Q: The starting design is a 63-residue minibinder against a bacterial molybdenum cofactor carrier. How does it sit on its target?

Target sequence: MLKKIISGGQTEAEQAALDIAIKLGIPHGGWIPKGRITETGALPERFELKEMSSESYSECIRQNVMDASGTLIISYGRLTGDLDSARKATLRYGRQMLGIDLDQMDDIKAALLLKDWIHLYRIEVMFVIGQNGPFARNQTENIIEGALTMGAV

Starting binder: SKVLSLLYKFLSKQTKDRKKRREKFKEFLKKFREFKKKSGAKNPEDIEKLLQEFFKIFVKEFK

Structure prediction before any mutation:
């Protein structure tokens, strides 16, 4: 059973993951780089993230991967940049990984895959990292809420 | 629970438009949250029964 959702809070998708955790009464957290600045400005105070001693986002990603049982990567297309870094770190530290490419699948299919992945690998702490896109917040909310609402039972 | 799989199959049959399926999925989640809150169900077995009941209502009333 999923016990915690963590993210770096950088993108709308990553903040949406934290907001869904709050909505569903699931503990949330994660590491954010020194300075607590996100791609959308200062991190909203409702998110209880721990601040790294370093401004390095790559170190932040590694710490979040290490704190998790598995990494959920939400992308629109191929994994590049920070998403590719998260993929590599997840594999290096022997954590479970699920990649969801929203150019290839709709929200319902993604929610179904996520539900099954959490169950199959007994994911207890899930690190969410996601690319921005026009519907990234809404899609991430649908996917995670759908998986947890219908998978908790 | 098999409801998510059933919902995926149902919506895929109703429309090939991914945007419309996304909107209906969001609608399903929102309305089920309200339906569950009203019932007061807490344990997984009762929540599963409620989910199956709501799915039938959603399909019957589908536009």
């Amino acid at each position: 059973m999923l016990k915690k959702i963590i993210s770096g809070g950088q993108t709308e998708a990553e903040q949406a993951a934290l907001d869904i955790a709050i909505k569903l009464g699931i503990p949330h957290g994660g590491w954010i780089p020194k300075g607590r600045i996100t791609e959308t400005g200062a991190l909203p105070e409702r998110f209880e993230l721990k601040e790294m001693s370093s401004e390095s986002y790559s170190e932040c990603i590694r710490q979040n991967v290490m704190d998790a049982s598995g990494t959920l990567i939400i992308s629109y297309g191929r994994l590049t940049g920070d998403l590719d870094s998260a993929r590599k770190a997840t594999l290096r530290y022997g954590r479970q990984m699920l990649g969801i490419d929203l150019d290839q699948m709709d929200d319902i299919k993604a929610a179904l895959l996520l539900k099954d992945w959490i169950h199959l690998y007994r994911i207890e702490v899930m690190f969410v990292i996601g690319q921005n896109g026009p519907f990234a917040r809404n899609q991430t909310e649908n996917i995670i809420e759908g998986a947890l609402t219908m998978g908790a039972v | 629970s098999k409801v998510l799989s059933l919902l995926y199959k149902f919506l895929s049959k109703q429309t090939k438009d991914r945007k419309k399926r996304r909107e209906k999925f969001k609608e399903f989640l929102k309305k089920f949250r309200e339906f569950k809150k009203k019932s007061g169900a807490k344990n997984p077995e009762d929540i599963e029964k409620l989910l199956q009941e709501f799915f039938k209502i959603f399909v019957k009333e589908f536009k």

A: All structures and outcomes here are computed predictions, with no experiment to confirm them. From the binder's first helix, L4, S5, Y8 and L11 cover a target patch that includes I108, A111 and L112. On its second helix, F25 lies against target D107, I108, A111 and N142, with F28, L29 and F32 continuing toward target T149 and M150. Binder R21, R22 and R33 form salt bridges with target D106, D107 and E145, respectively. The third helix rests on target M150 and V153.

Q: What does K26S do on the binder's second helix?

A: It is predicted to improve binding and is carried forward. Lysine and serine both only graze target N138 and N142, while binder R18 picks up contact with target M105. A small polar residue may fit beside the asparagines more easily than a long charged one, but the contacts offer no clear explanation.

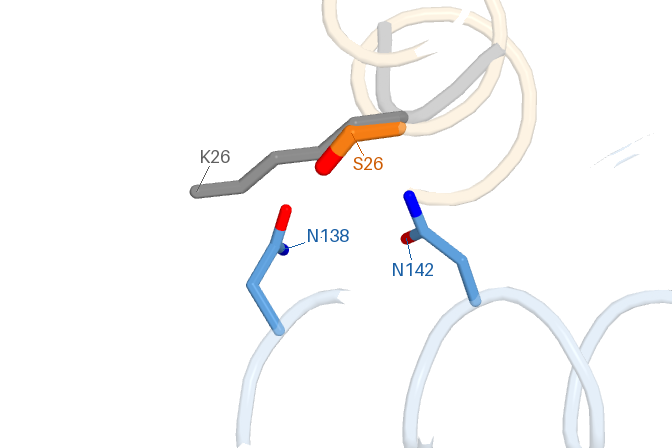
K26S beside target N138 and N142, with the old side chain in gray, the new one in orange and target residues in blue. In every panel, a dashed line is a polar contact in that particular model; the text counts only contacts that most of the models share.

Q: And L11Q, on the first helix?

A: That variant scores far below the best design so far. Leucine lies against target I108, whereas glutamine makes no lasting target contact. Binder R18 also loses target M105, and binder L29 loses target E145. A polar amide is probably a poor replacement for leucine in this hydrophobic spot.

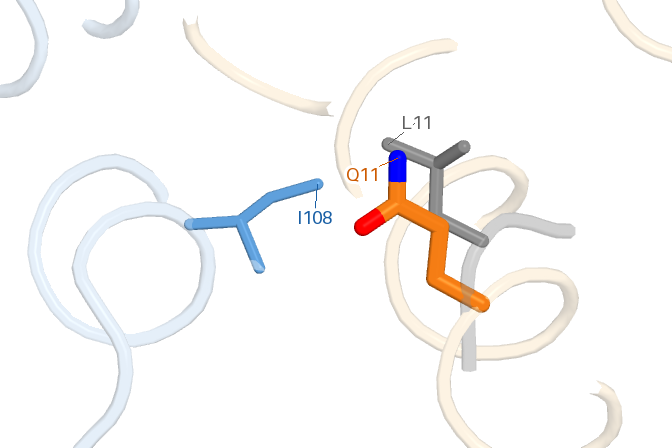
L11Q with target I108.

Q: How does L4V fare?

A: It is predicted to bind much worse. Binder L4 nestles among target A111, L112, K115 and M150, and with valine the binder has no reliable placement. Valine is still hydrophobic, but it is shorter and less favorable in a helix, so it may fail to fill the site.

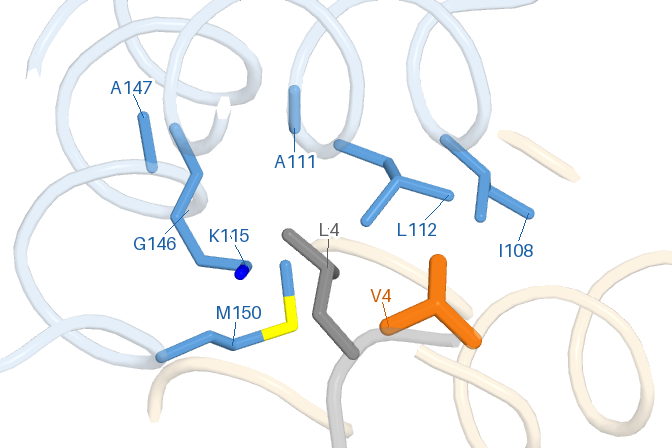
L4V among target I108, A111, L112, K115, G146, A147 and M150.

Q: What happens with R33G?

A: Predicted binding is about the same, and the design keeps R33. The arginine pairs with target E145 but also lies against the positively charged target K23. Glycine gives up both contacts, and binder L29 loses E145 too. The attraction and repulsion may roughly cancel.

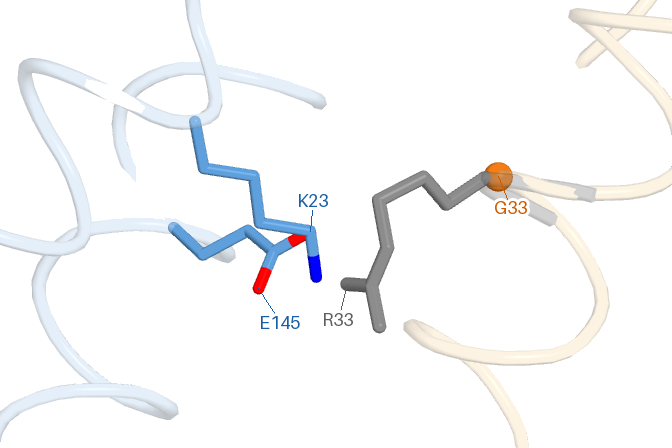
R33G with target K23 and E145.

Q: What about adding a hydroxyl with F25Y?

A: The variant ranks lower than the best design so far. Phenylalanine sits against target D107, I108, A111 and N142, but with tyrosine the binder adopts another pose, placing the ring on target G133 and P134. The original site may have no room or hydrogen-bond partner for the hydroxyl.

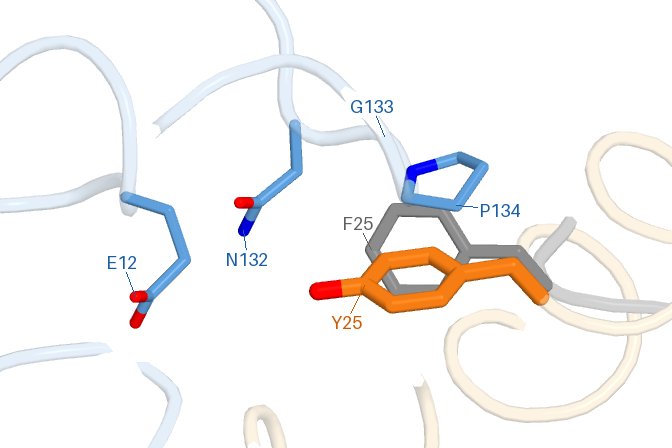
F25Y with the old binder laid onto the new pose, near target E12, N132, G133 and P134.

Q: Does E45Q, on the third helix, change anything?

A: The score hardly moves, so E45 stays. The glutamate has no persistent target contact, and glutamine only brushes target V153. Binder R18 loses its hydrogen bond to the backbone of target D103 and its contact with target M105. The charge at this peripheral position seems to matter little.

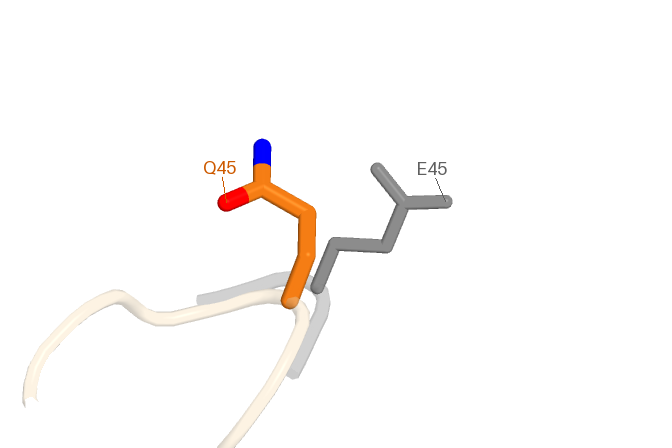
E45Q, with no target residue close enough to be drawn.

Q: What comes of combining L7R/F25Y/E45M?

A: The modelled interface deteriorates sharply, leaving no dependable pose. Beforehand, binder L7 skims target M150, F25 occupies its site by target I108 and A111, and E45 has no stable contact. F25Y is already unfavorable alone, and a charge at position 7 could add to the trouble, but the individual shares are unknown.

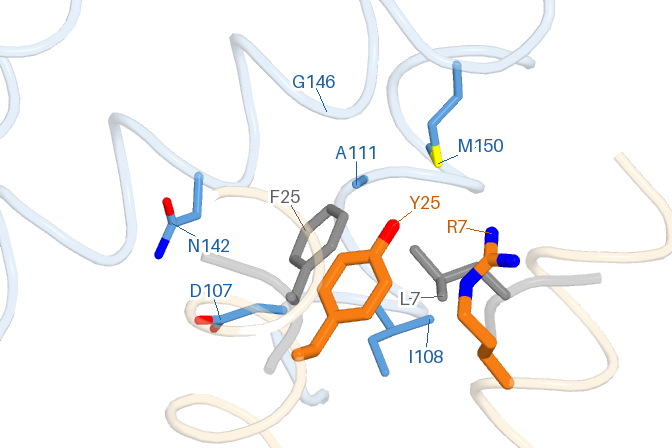
F25Y and L7R with target D107, I108, A111, N142, G146 and M150.

Q: And F25V on its own?

A: It is predicted to impair binding severely, and the binder's position becomes uncertain. Valine probably cannot span the surface that the ring covers, from target D107, I108 and A111 across to N142. Being hydrophobic is apparently not enough here.

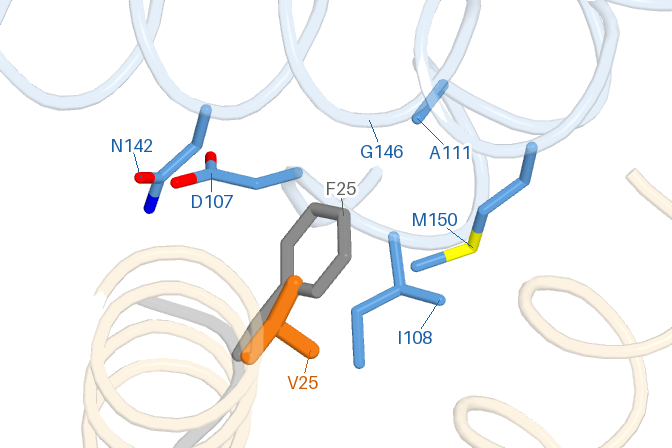
F25V laid onto the earlier design's pose, with target D107, I108, A111, N142, G146 and M150.

Q: Where does S1A/L11F/L29E rank?

A: Far below the best design so far, with no trustworthy placement. Before the mutations, binder S1 lightly touches target K115, M150 and V153, L11 meets target I108, and L29 lies on target N142, E145 and G146. Glutamate at position 29 could be repelled by E145, and phenylalanine could crowd position 11, though this variant isolates neither effect.

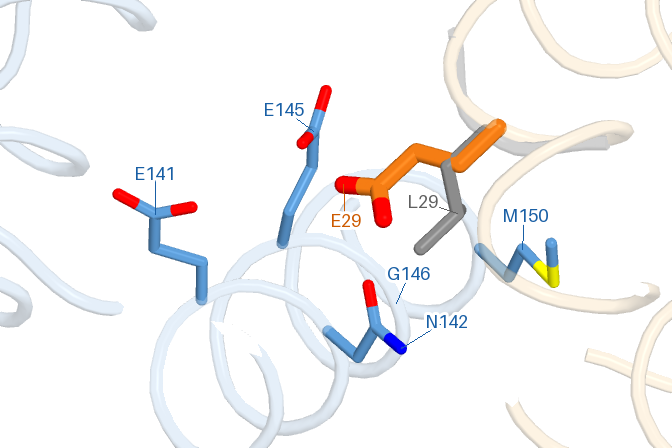
L29E laid onto the earlier design's pose, with target E141, N142, E145, G146 and M150.

Q: What is the effect of R21H?

A: The binder is predicted to bind far worse. Its salt bridge from R21 to target D106 disappears, and the pose changes so that histidine lies against target P134. Shorter and mostly uncharged, histidine probably cannot replace an ion pair that helps orient the binder.

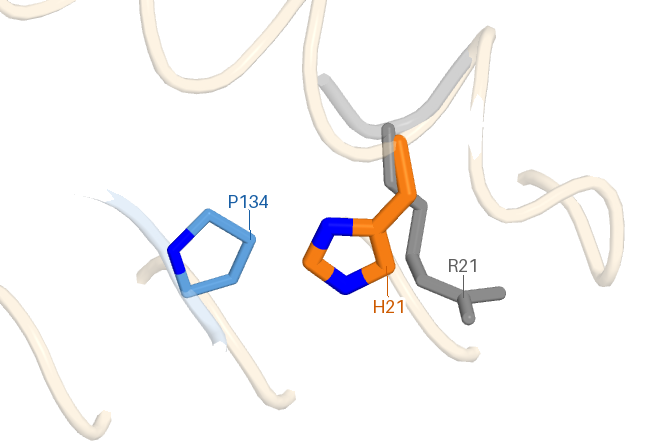
R21H with the old binder laid onto the new pose, beside target P134.

Q: How does Y8D/K19R/F35Y compare?

A: It scores above the best design so far, and all three mutations are carried forward. Binder Y8 lies across target I108, K109 and L112, while aspartate keeps I108 and forms a salt bridge with K109. Binder R19 just reaches target F135, where lysine had no regular contact, and position 35 stays off the target with either ring.

Binder R18 also gains a salt bridge with target D106, losing its contacts with target D103 and M105. The new charge pairs are a plausible reason for the gain, but no single mutation can be credited.

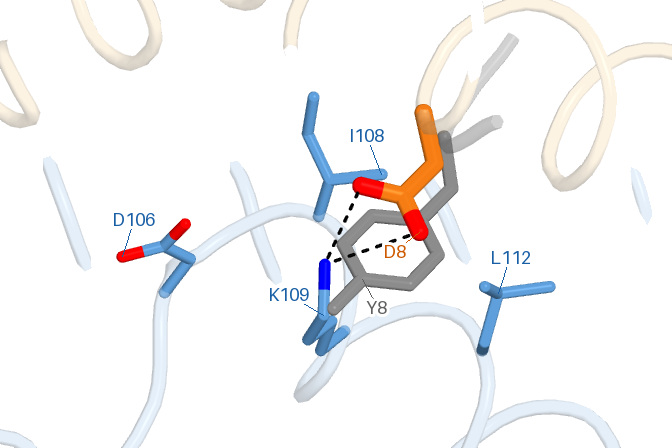
Y8D with target D106, I108, K109 and L112.

Q: What does S12H do, one helical turn from D8?

A: It ranks lower than the best design so far. Serine makes only glancing contact with target K109, and histidine forms a hydrogen bond to target D106. However, binder D8 loses its salt bridge with K109, and binder I47 comes away from target V153. The new bond seems not to repay what the larger side chain disturbs.

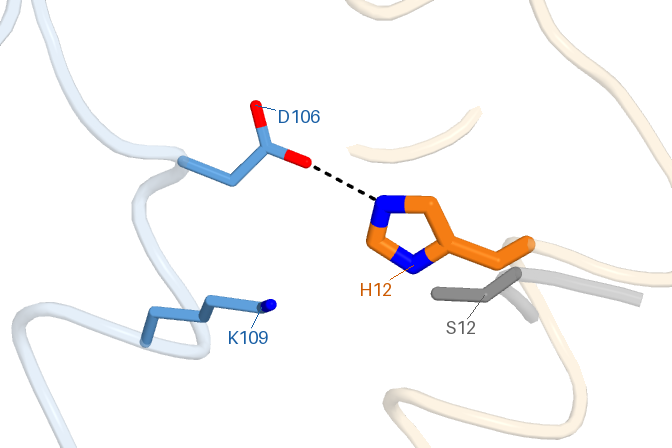
S12H with target D106 and K109.

Q: How about leucine at position 25, F25L?

A: This is predicted to impair binding. Leucine keeps target D107, I108 and N142 but misses A111, while binder R18 adds packing against target D106. The smaller side chain seems to fill only part of the space the ring occupies.

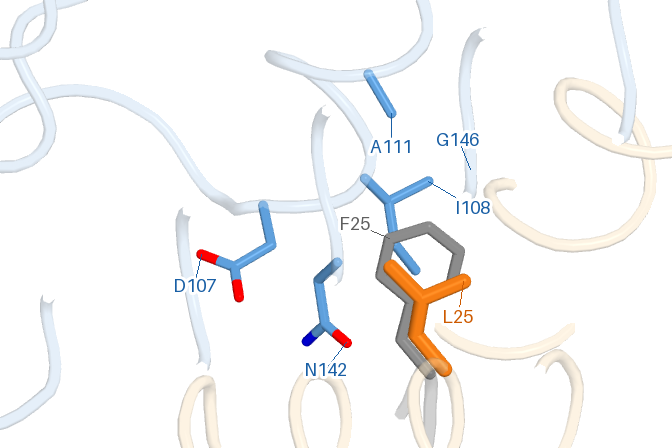
F25L with target D107, I108, A111, N142 and G146.

Q: And methionine, F25M?

A: It scores much lower than the best design so far, and no convincing pose emerges. Methionine is long, but it lacks the broad, rigid face that phenylalanine presents to target D107, I108, A111 and N142. Together with tyrosine, valine and leucine, this suggests a site that favors a flat, wholly nonpolar ring.

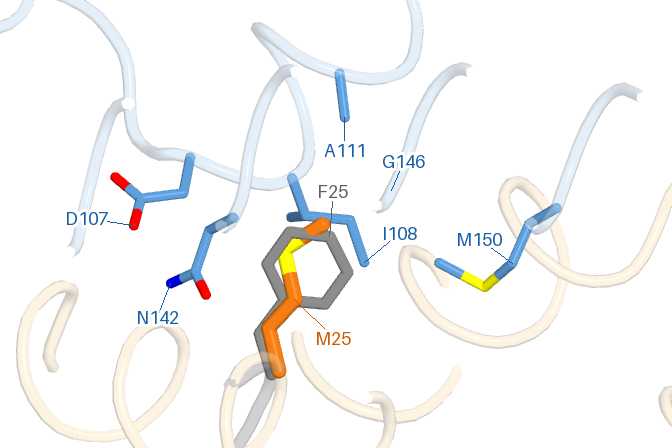
F25M with target D107, I108, A111, N142, G146 and M150.

Q: What does L11R bring?

A: The modelled interface deteriorates greatly, and the binder has no well-defined placement. Binder L11 now touches target I108 only lightly, so losing that contact hardly explains so large a drop. Since glutamine also fares badly, the leucine may help hold the binder's own helices together.

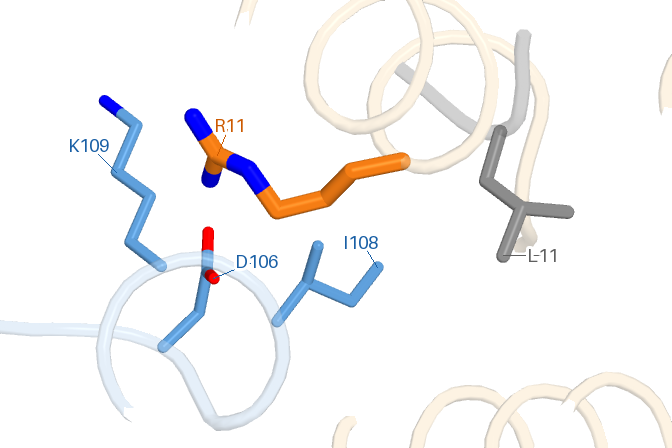
L11R with target D106, I108 and K109.

Q: What follows from R22S?

A: The variant is predicted to bind better and becomes the best design so far. By this stage, binder R22 rests against target D107, F135 and Q139 without its original salt bridge. Serine forms hydrogen bonds to target D107 and N142, and its backbone also bonds to N142.

Binder F25 now reaches target G146, and binder D8 packs against target K109, though it also nears the like charge of target D106. The short side chain probably lets the second helix settle closer.

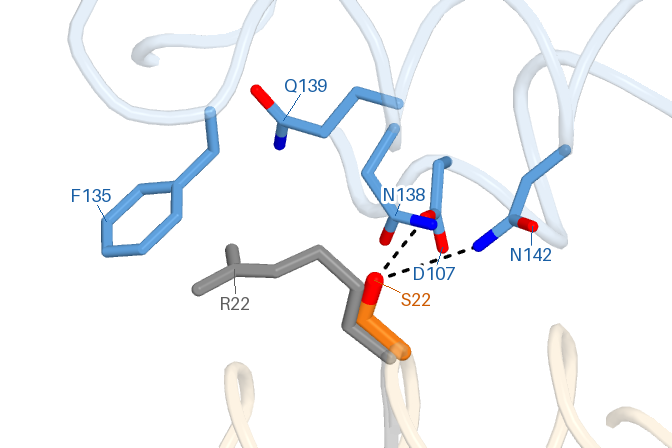
R22S with target D107, F135, N138, Q139 and N142.

Q: And L4M/F28Y/L29Q?

A: That combination scores below the best design so far. Binder M4 keeps target A111, L112 and M150 but trades I108 and K115 for G146. Binder Y28 stays on M150, as phenylalanine did. Binder Q29 replaces leucine's packing on target N142, E145 and G146 with hydrogen bonds to the backbone of N142 and G146 and a contact with M150.

Binder S1 and E48 gain hydrogen bonds to the target backbone, but binder D8, F25 and S26 lose contact with target L112, G146 and N138, respectively. The added bonds may not offset the disturbed fit, and the three mutations cannot be judged separately.

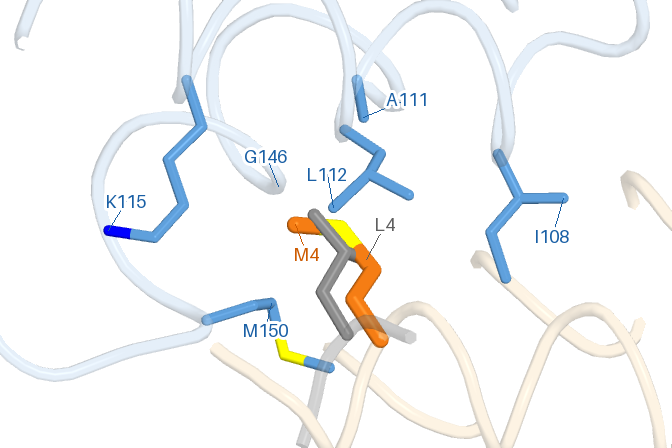
L4M with target I108, A111, L112, K115, G146 and M150.

Q: Which design ranks highest overall?

A: The one carrying Y8D/K19R/R22S/K26S/F35Y. It is predicted to bind far better than the starting design, and its interface is modelled with confidence.

Final binder: SKVLSLLDKFLSKQTKDRRKRSEKFSEFLKKFREYKKKSGAKNPEDIEKLLQEFFKIFVKEFK

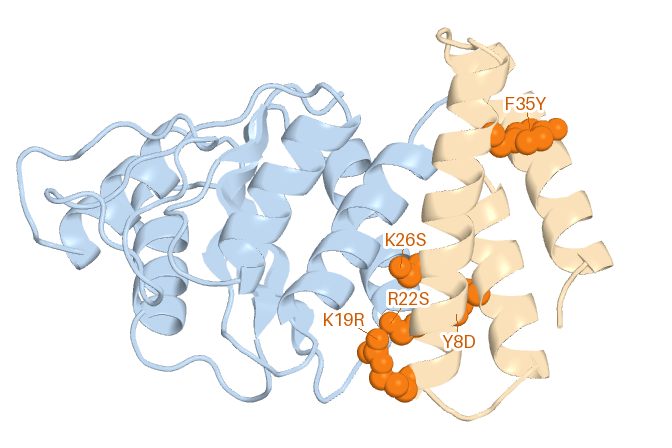
The whole final complex, with the target in pale blue, the binder in pale orange and the side chains that differ from the start as orange spheres.

Q: What does this target want from a binder?

A: The predictions favor a closely fitted hydrophobic center, with binder L4 against target I108, A111, L112 and M150, and binder F25 between target I108 and G146. They also favor leucine at position 11, despite its light contact. Binder F28, L29 and F32 extend this surface toward target T149 and M150, though none is tested alone.

Around that center, they favor arginine at binder position 21 for target D106, and small polar residues at 22 and 26, where the final serines hydrogen-bond to target D107, N138 and N142. Aspartate at position 8 complements target K109, although its benefit is seen only in combination. Positions 33 and 45 tolerate the single mutations tried there.

The predictions argue against valine at position 4, glutamine or arginine at 11, histidine at 12 or 21, and every replacement tried for F25. A new hydrogen bond is no assurance of better predicted binding when it comes at the cost of existing packing or a salt bridge.